User: How does this starting nanobody sit on its target, a bacterial metallopeptidase family protein?

Target: MTFKVSKEEFERLVGKAVDALPRKFAKILKEEVPVVVRFRPARDEKKNLGLEEDELLLGLSTGPVKGGRVLEDSGGQEPPMIHLFQGDIEESSDSRAGLEREVRMTLIHELGHYLGMTEEDMERLGYE

Nanobody: EVQLVESGGGLVQAGGSLRLSCVASGIISSFKAMAWYRQPPGNERDWVATISGLNKQAADSVKGRFTVSRDNAKNTLYLQMNSLEPEDTATYYCWDYSNRIWGQGTLVTVSS

This is the structural model for those sequences.
Amino acid sequence: MTFKVSKEEFERLVGKAVDALPRKFAKILKEEVPVVVRFRPARDEKKNLGLEEDELLLGLSTGPVKGGRVLEDSGGQEPPMIHLFQGDIEESSDSRAGLEREVRMTLIHELGHYLGMTEEDMERLGYE
Amino acid sequence: EVQLVESGGGLVQAGGSLRLSCVASGIISSFKAMAWYRQPPGNERDWVATISGLNKQAADSVKGRFTVSRDNAKNTLYLQMNSLEPEDTATYYCWDYSNRIWGQGTLVTVSS
Repeated sequence: MTFKVSKEEFERLVGKAVDALPRKFAKILKEEVPVVVRFRPARDEKKNLGLEEDELLLGLSTGPVKGGRVLEDSGGQEPPMIHLFQGDIEESSDSRAGLEREVRMTLIHELGHYLGMTEEDMERLGYE
Repeated sequence: EVQLVESGGGLVQAGGSLRLSCVASGIISSFKAMAWYRQPPGNERDWVATISGLNKQAADSVKGRFTVSRDNAKNTLYLQMNSLEPEDTATYYCWDYSNRIWGQGTLVTVSS
């Protein structure tokens, strides 16, 4: 059984999760790295990560990491971006509480990729 | 089903200004993140500027000259282009990150 919400409600839950983070990190997500909600990852995104079509991808961080330098070249610089995949997150959850936890944990994990954090650091942030 | 329509392109002399618009025909994903890209003749599509919430970012090549903005009430994204150079000649495209939808493009030609 999956617990599903409208896109608008999912985006509200994401906003709530951002606001629940320590202020320093919430500010980063509001001002440095946009969070966008998509329903499913694209097929090529899963292929590039070595995932099967039936494997879930809950989130994805794209673009440079914080403080990362990309050699200036033919306009290839992209902004950092965190993608959350609503459909895949909903498939990993069976209740509102479970959905809220998965949104928060996915967001923290993707923020960690942007910040260059270790898995240990990300786990610590998730317990706060 | 979101469709994006760019407008405002045209011929302008170097040093001039143009303002591009991108209107969404449906509800854009709560206006989380939108971008402008451009494709110079014979080249790949390049990122120009992105807006999300309070965040505005622009490619180094246009920083200080181009400003992205939006009007949430009109579902419209803008690109104000000042101090235009011939190198800015390109077809400009609007991009919606949530829906992964491109607009059809609007041509900007900057003559010397």

Reply: All structures and binding effects here are computed and may be mistaken. Numbering runs sequentially along each chain.

The nanobody's CDR1 meets the target's helical Glu11 and strand residue Met81. CDR2 lies along target residues Glu31 to Pro34, CDR3 reaches the strand from Val36 to Arg38, and framework residues Tyr37 and Trp47 rest against the target's Glu78 loop. This design is the first template, and mutations always refer to the nanobody.

User: What do Leu54 to Lys in CDR2 and Ser98 to Tyr in CDR3 do?

Reply: The candidate is a far poorer predicted binder, with no reliable pose. Leu54 has no steady contact, but Ser98 hydrogen-bonds to the target's Val37 backbone, where a bulky ring may not fit.

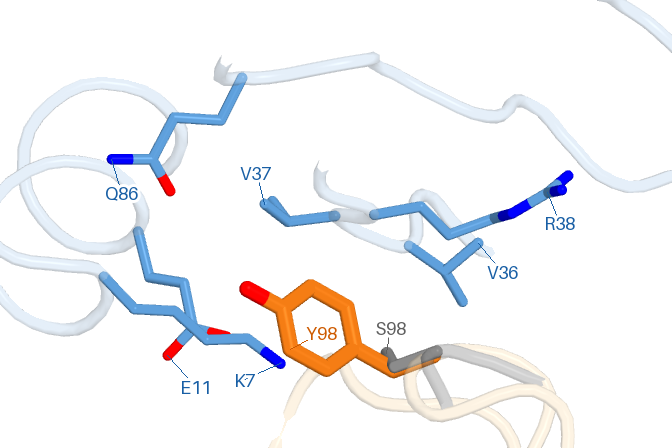
Ser98 to Tyr, overlaid on the template's pose near target Val37, with the old side chain gray, the new orange and the target blue. The close-ups each come from a single predicted structure, whose polar contacts are dashed; the discussion ignores those that don't recur across predictions.

User: What about Ser30 to Arg, Thr50 to Arg, Leu54 to Arg and Tyr97 to Phe?

Reply: Predicted binding is much poorer, and the placement is uncertain. In the template, Thr50 packs on the target's Pro79, and Tyr97 on Val36 and Met81. A long, charged arginine may suit the proline badly, but no mutation is isolated.

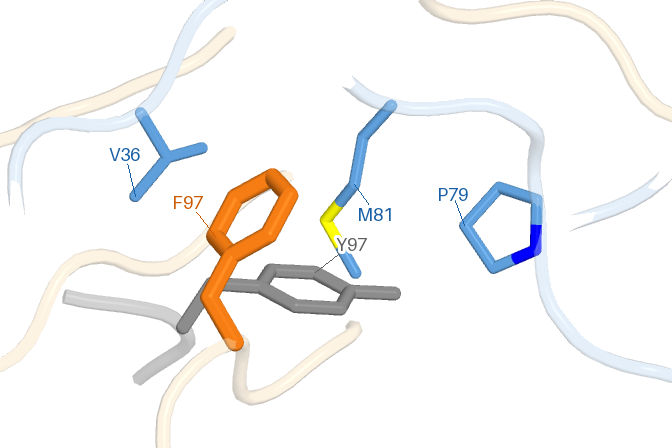
Tyr97 to Phe beside target Val36, Pro79 and Met81.

User: And Gln57 to Leu, Tyr97 to Ile, Ser98 to Trp and Arg100 to Gln?

Reply: These make a far poorer predicted binder that finds no settled position. They alter side chains that hydrogen-bond to the target's Glu32 and Val37 backbones, pack on Met81 and form a salt bridge with Glu45, so many causes are possible.

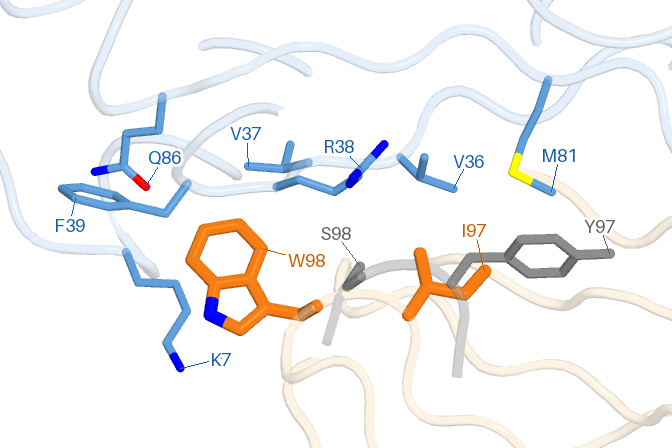
Ser98 to Trp and Tyr97 to Ile near target Val36, Val37 and Met81.

User: Suppose Lys32 in CDR1 and Tyr97 both go to Phe?

Reply: That is a poorer predicted binder. Phe32 keeps the contact with target Glu11 and adds Lys7, but lacks a charge to complement the glutamate. Phe97 holds Met81 while losing Val36. Either loss could matter.

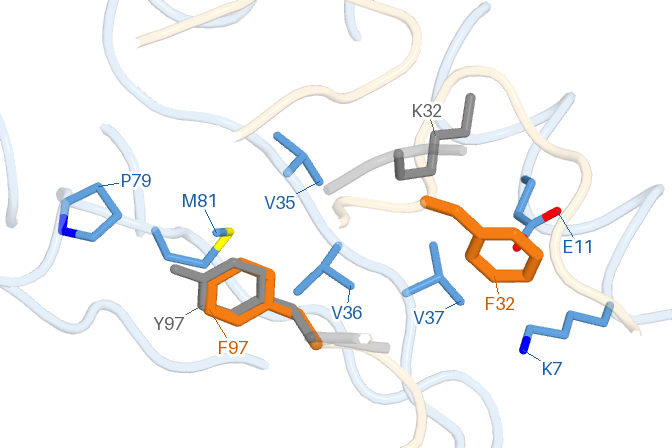
Tyr97 to Phe and Lys32 to Phe near target Lys7, Glu11, Val36 and Met81.

User: How do Ser30 to Arg and Asn55 to Arg fare?

Reply: The pair gives a much poorer predicted binder, without a dependable pose. Ser30 has no steady partner, while Asn55 packs on target Glu31 and hydrogen-bonds to its backbone. Arginine may be too long there, despite the nearby acids.

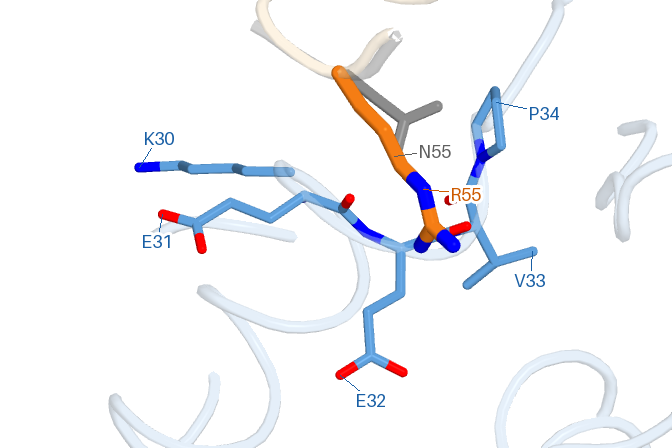
Asn55 to Arg, overlaid on the template's pose beside target Glu31 and Glu32.

User: What of Leu54 to Trp, Asn55 to Lys, Gln57 to Leu and Ser98 to Thr?

Reply: This too is a far poorer predicted binder, and its orientation is unresolved. The template's hydrogen bonds to the target's Glu31, Glu32 and Val37 backbones are all at risk together.

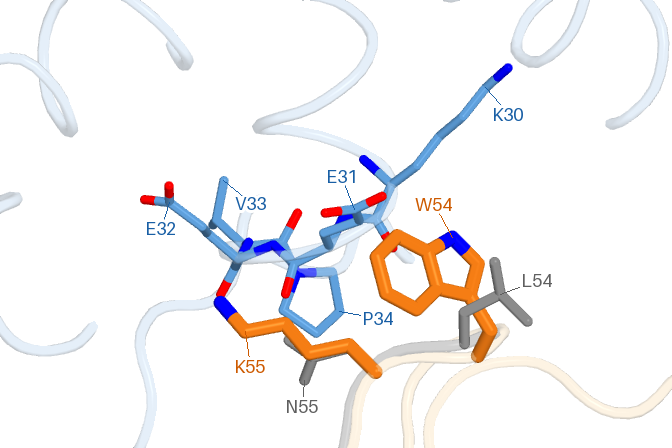
Asn55 to Lys and Leu54 to Trp, overlaid on the template's pose along target Lys30 to Pro34.

User: And Lys32 to Gln with Ser98 to Thr?

Reply: The prediction is much poorer, with no trustworthy pose. Glutamine removes a positive charge beside target Glu11. Threonine keeps a hydroxyl, but its extra methyl might obstruct the approach to Val37.

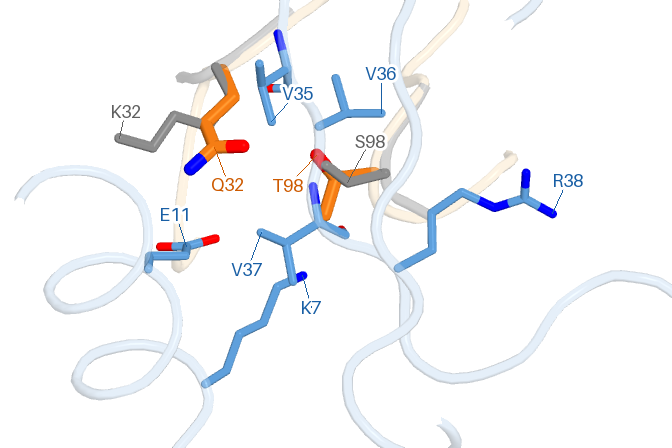
Ser98 to Thr and Lys32 to Gln, overlaid on the template's pose near target Glu11 and Val37.

User: What happens with Lys32 to Gln, Ser52 to Gly, Leu54 to Tyr and Arg100 to Leu?

Reply: The result is a better predicted binder and becomes the template. Tyr54 packs on target Val18 and Lys30, where leucine had no steady contact. Leu100 gives up the Glu45 salt bridge but removes a like charge beside Arg38. Gln32 and Gly52 only brush the target.

The nanobody's unchanged Phe31 now packs on target Glu11 and Val35 and pairs backbones with Val37, while its Tyr37 loses packing on Glu78 and its Asn55 loses the Glu31 hydrogen bond. The interface seems to resettle, and no single mutation earns the credit.

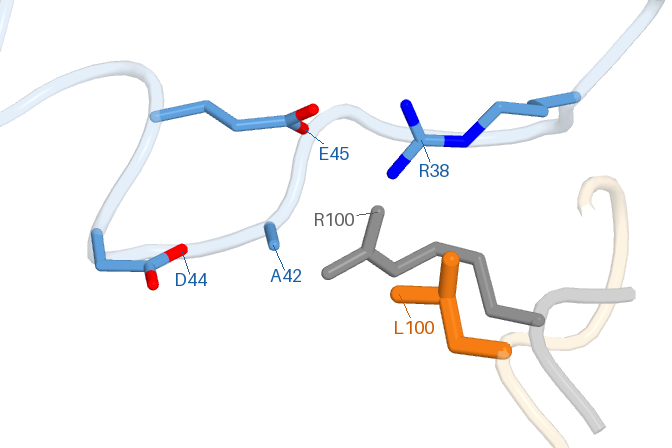
Arg100 to Leu near target Arg38, Ala42 and Glu45.

User: How about Ser29 to Gly, Ala59 to Gly, Tyr97 to Val and Leu100 to Gly?

Reply: They yield a far poorer predicted binder. The glycines lose Ser29's hydrogen bond to target Glu11 and light contacts with Gln77, Arg38 and Ala42, and may loosen the loops. Val97 touches Val36 as well as Met81, apparently without compensating.

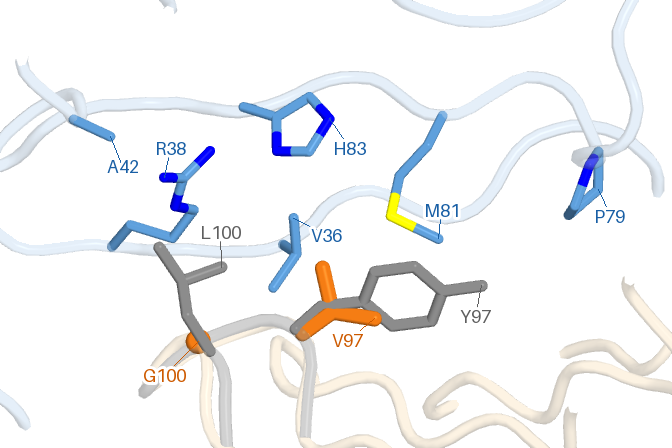
Tyr97 to Val and Leu100 to Gly near target Val36, Arg38 and Met81.

User: And Phe31 to Leu with Tyr54 to Val?

Reply: Predicted binding is far poorer, leaving the pose in doubt. Phe31 lies against the target's Glu11, Val14, Gly15, Val35 and Val37, between helix and strand, and Tyr54 covers Val18 and Lys30. Smaller side chains probably underfill these sites.

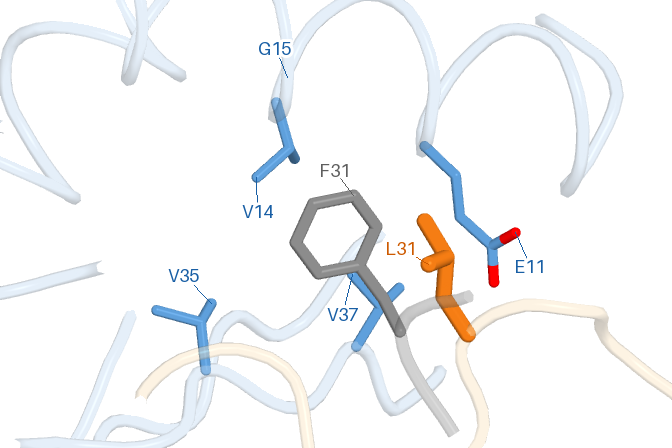
Phe31 to Leu, overlaid on the template's pose among target Val14, Gly15, Val35 and Val37.

User: What comes of Gly53 to Ala and Asn55 to Ile?

Reply: A better predicted binder emerges, and both mutations carry forward. In the outgoing template, Asn55 hydrogen-bonds to the target's Leu29 and Val33 backbones. Ile55 trades those bonds for broader packing, from Lys30 through Pro34. Ala53 makes no steady contact, though it might stiffen CDR2. Elsewhere, nanobody Ser30 and Phe31 gain hydrogen bonds to target Glu11, and Gln57 packs on Pro34.

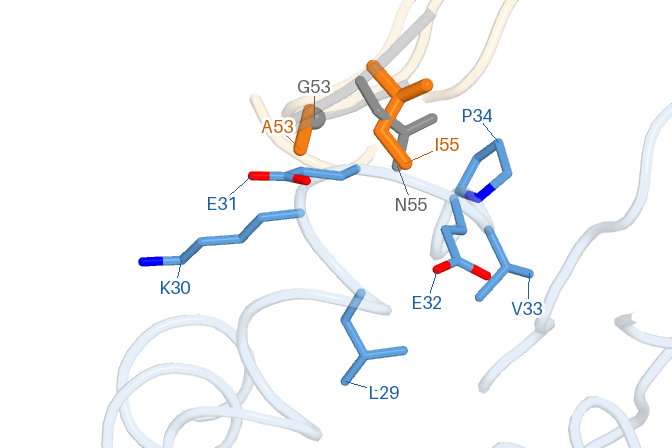
Asn55 to Ile and Gly53 to Ala beside target Leu29 to Pro34.

User: What about Phe31 to Trp, Ala33 to His, Ala59 to Glu and Tyr97 to Trp?

Reply: This candidate is a much poorer predicted binder and cannot be placed reliably. Every side chain grows. Trp31 may overfill the site by target Gly15, while His33 and Trp97 may crowd Met81, on which Ala33 and Tyr97 both pack.

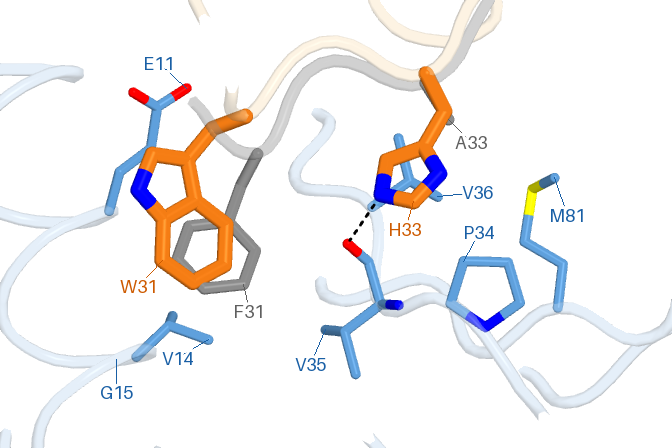
Phe31 to Trp and Ala33 to His near target Gly15, Val36 and Met81.

User: And Ser98 to Thr alone?

Reply: That is enough to make a far poorer predicted binder. The hydrogen bond to the target's Val37 backbone disappears, and threonine only grazes Val36, Val37 and Arg38. Its branch probably keeps the hydroxyl out of position, which could also help explain the earlier Thr98 candidates.

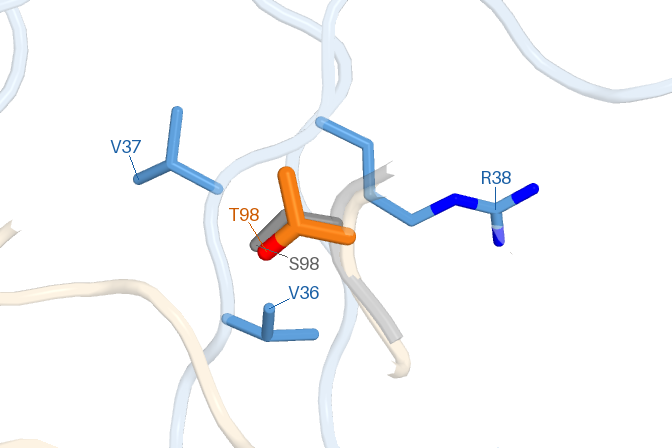
Ser98 to Thr beside target Val36, Val37 and Arg38.

User: What does Gln57 to Tyr do?

Reply: It gives a poorer predicted binder. Tyrosine loses the hydrogen bond to the target's Glu32 backbone, keeps Pro34, packs on Pro79 and Pro80, and hydrogen-bonds to Pro80's backbone. These contacts alone don't explain the decline.

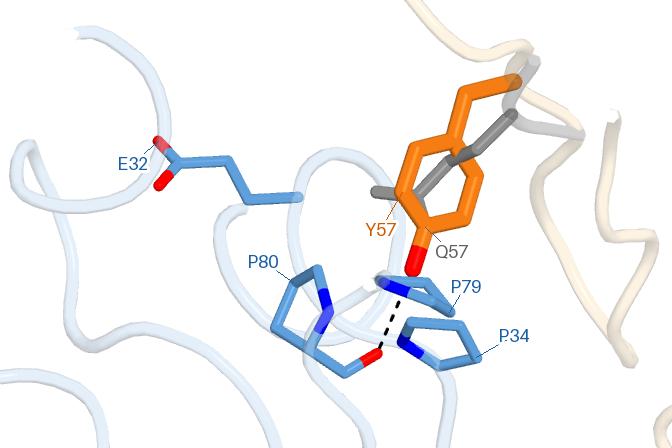
Gln57 to Tyr among target Glu32, Pro34, Pro79 and Pro80.

User: And Gln57 to Leu?

Reply: This is a better predicted binder and takes over as the template. Leucine also gives up the Glu32 bond, but packs on the target's Pro34 and Pro80. Given tyrosine's result, these nonpolar rings seem to suit a medium-sized aliphatic partner. The earlier candidates containing Leu57 probably suffer from their other mutations.

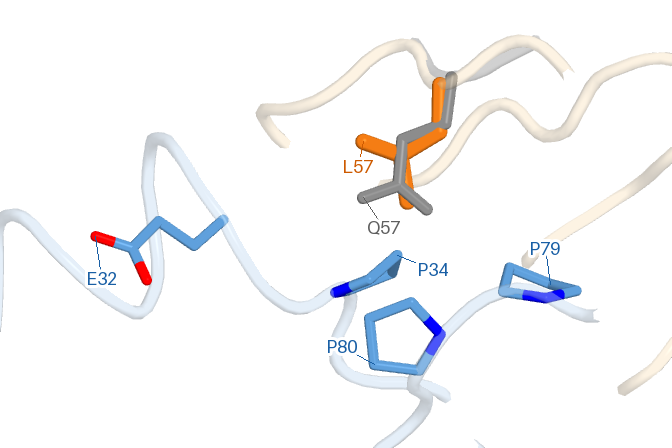
Gln57 to Leu among target Glu32, Pro34, Pro79 and Pro80.

User: How do Ser29 to Val, Phe31 to Leu, Tyr54 to Phe and Tyr97 to Phe compare?

Reply: Together they make a far poorer predicted binder with no clear pose. Val29 lacks the hydroxyl that bonds to target Glu11, and Leu31 offers Val14 and Val35 less surface. The hydroxyls lost at 54 and 97 could also contribute.

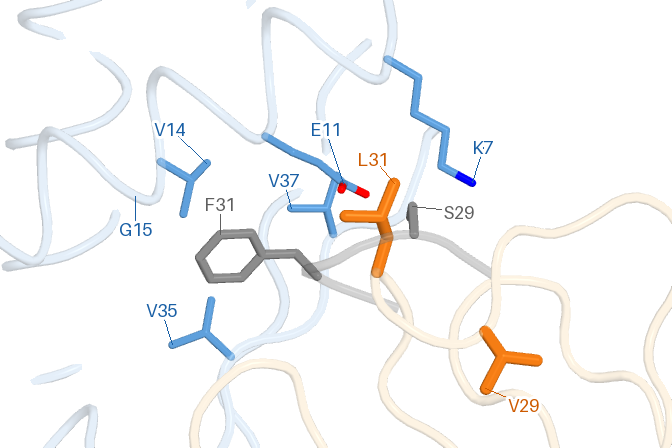
Phe31 to Leu and Ser29 to Val, overlaid on the template's pose near target Glu11, Val14 and Val35.

User: What about Tyr54 to Leu and Leu100 to Ile?

Reply: The candidate is a poorer predicted binder. Leu54 still meets target Val18 and Lys30, and Ile100 packs on Arg38 as Leu100 does in the template. With the partners unchanged, a looser fit is only a guess.

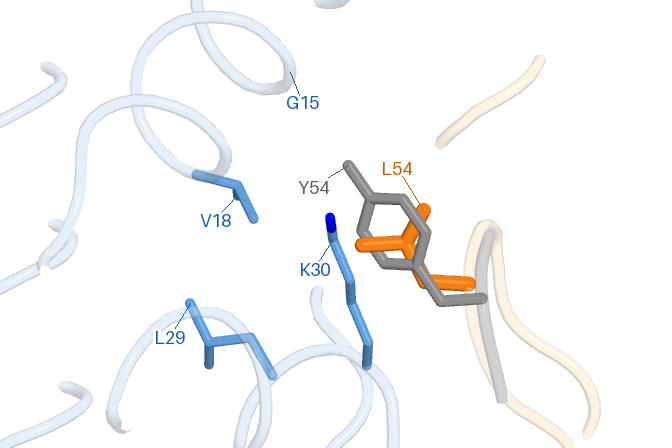
Tyr54 to Leu beside target Val18 and Lys30.

User: Which design is best overall?

Reply: The template carrying Gln32, Gly52, Ala53, Tyr54, Ile55, Leu57 and Leu100 is a far better predicted binder than the start, with a confidently modelled interface.

Its sequence is: EVQLVESGGGLVQAGGSLRLSCVASGIISSFQAMAWYRQPPGNERDWVATIGAYIKLAADSVKGRFTVSRDNAKNTLYLQMNSLEPEDTATYYCWDYSNLIWGQGTLVTVSS

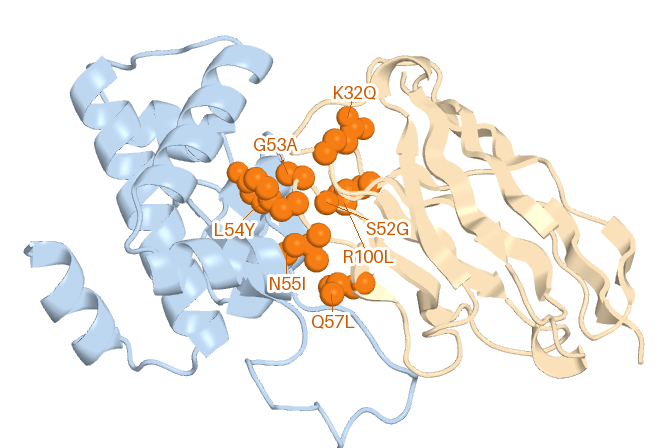
The final complex, with the target pale blue, the nanobody pale orange and side chains differing from the start as orange spheres.

User: What does this target want from a binder?

Reply: The predictions favor nonpolar packing held in place by hydrogen bonds. Nanobody Phe31 fits between the target's helix and strand, while Ser29 and the backbone at 30 and 31 bond to target Glu11. In CDR2, they favor aromatic Tyr54 against target Val18 and Lys30, Ile55 along Lys30 to Pro34, and Leu57 between Pro34 and Pro80. Small Ala33 and Tyr97 cover target Met81, unbranched Ser98 bonds to the Val37 backbone, and uncharged Leu100 lies against Arg38. The framework's Tyr37, Trp47 and Asp60 hold the target's Gln77 to Pro79.

The clearest things to avoid, each tested alone, are threonine at 98 and tyrosine at 57. Combined mutations also argue, less directly, against resizing Phe31, replacing Ser29 or Tyr97, and putting long positive side chains into CDR2.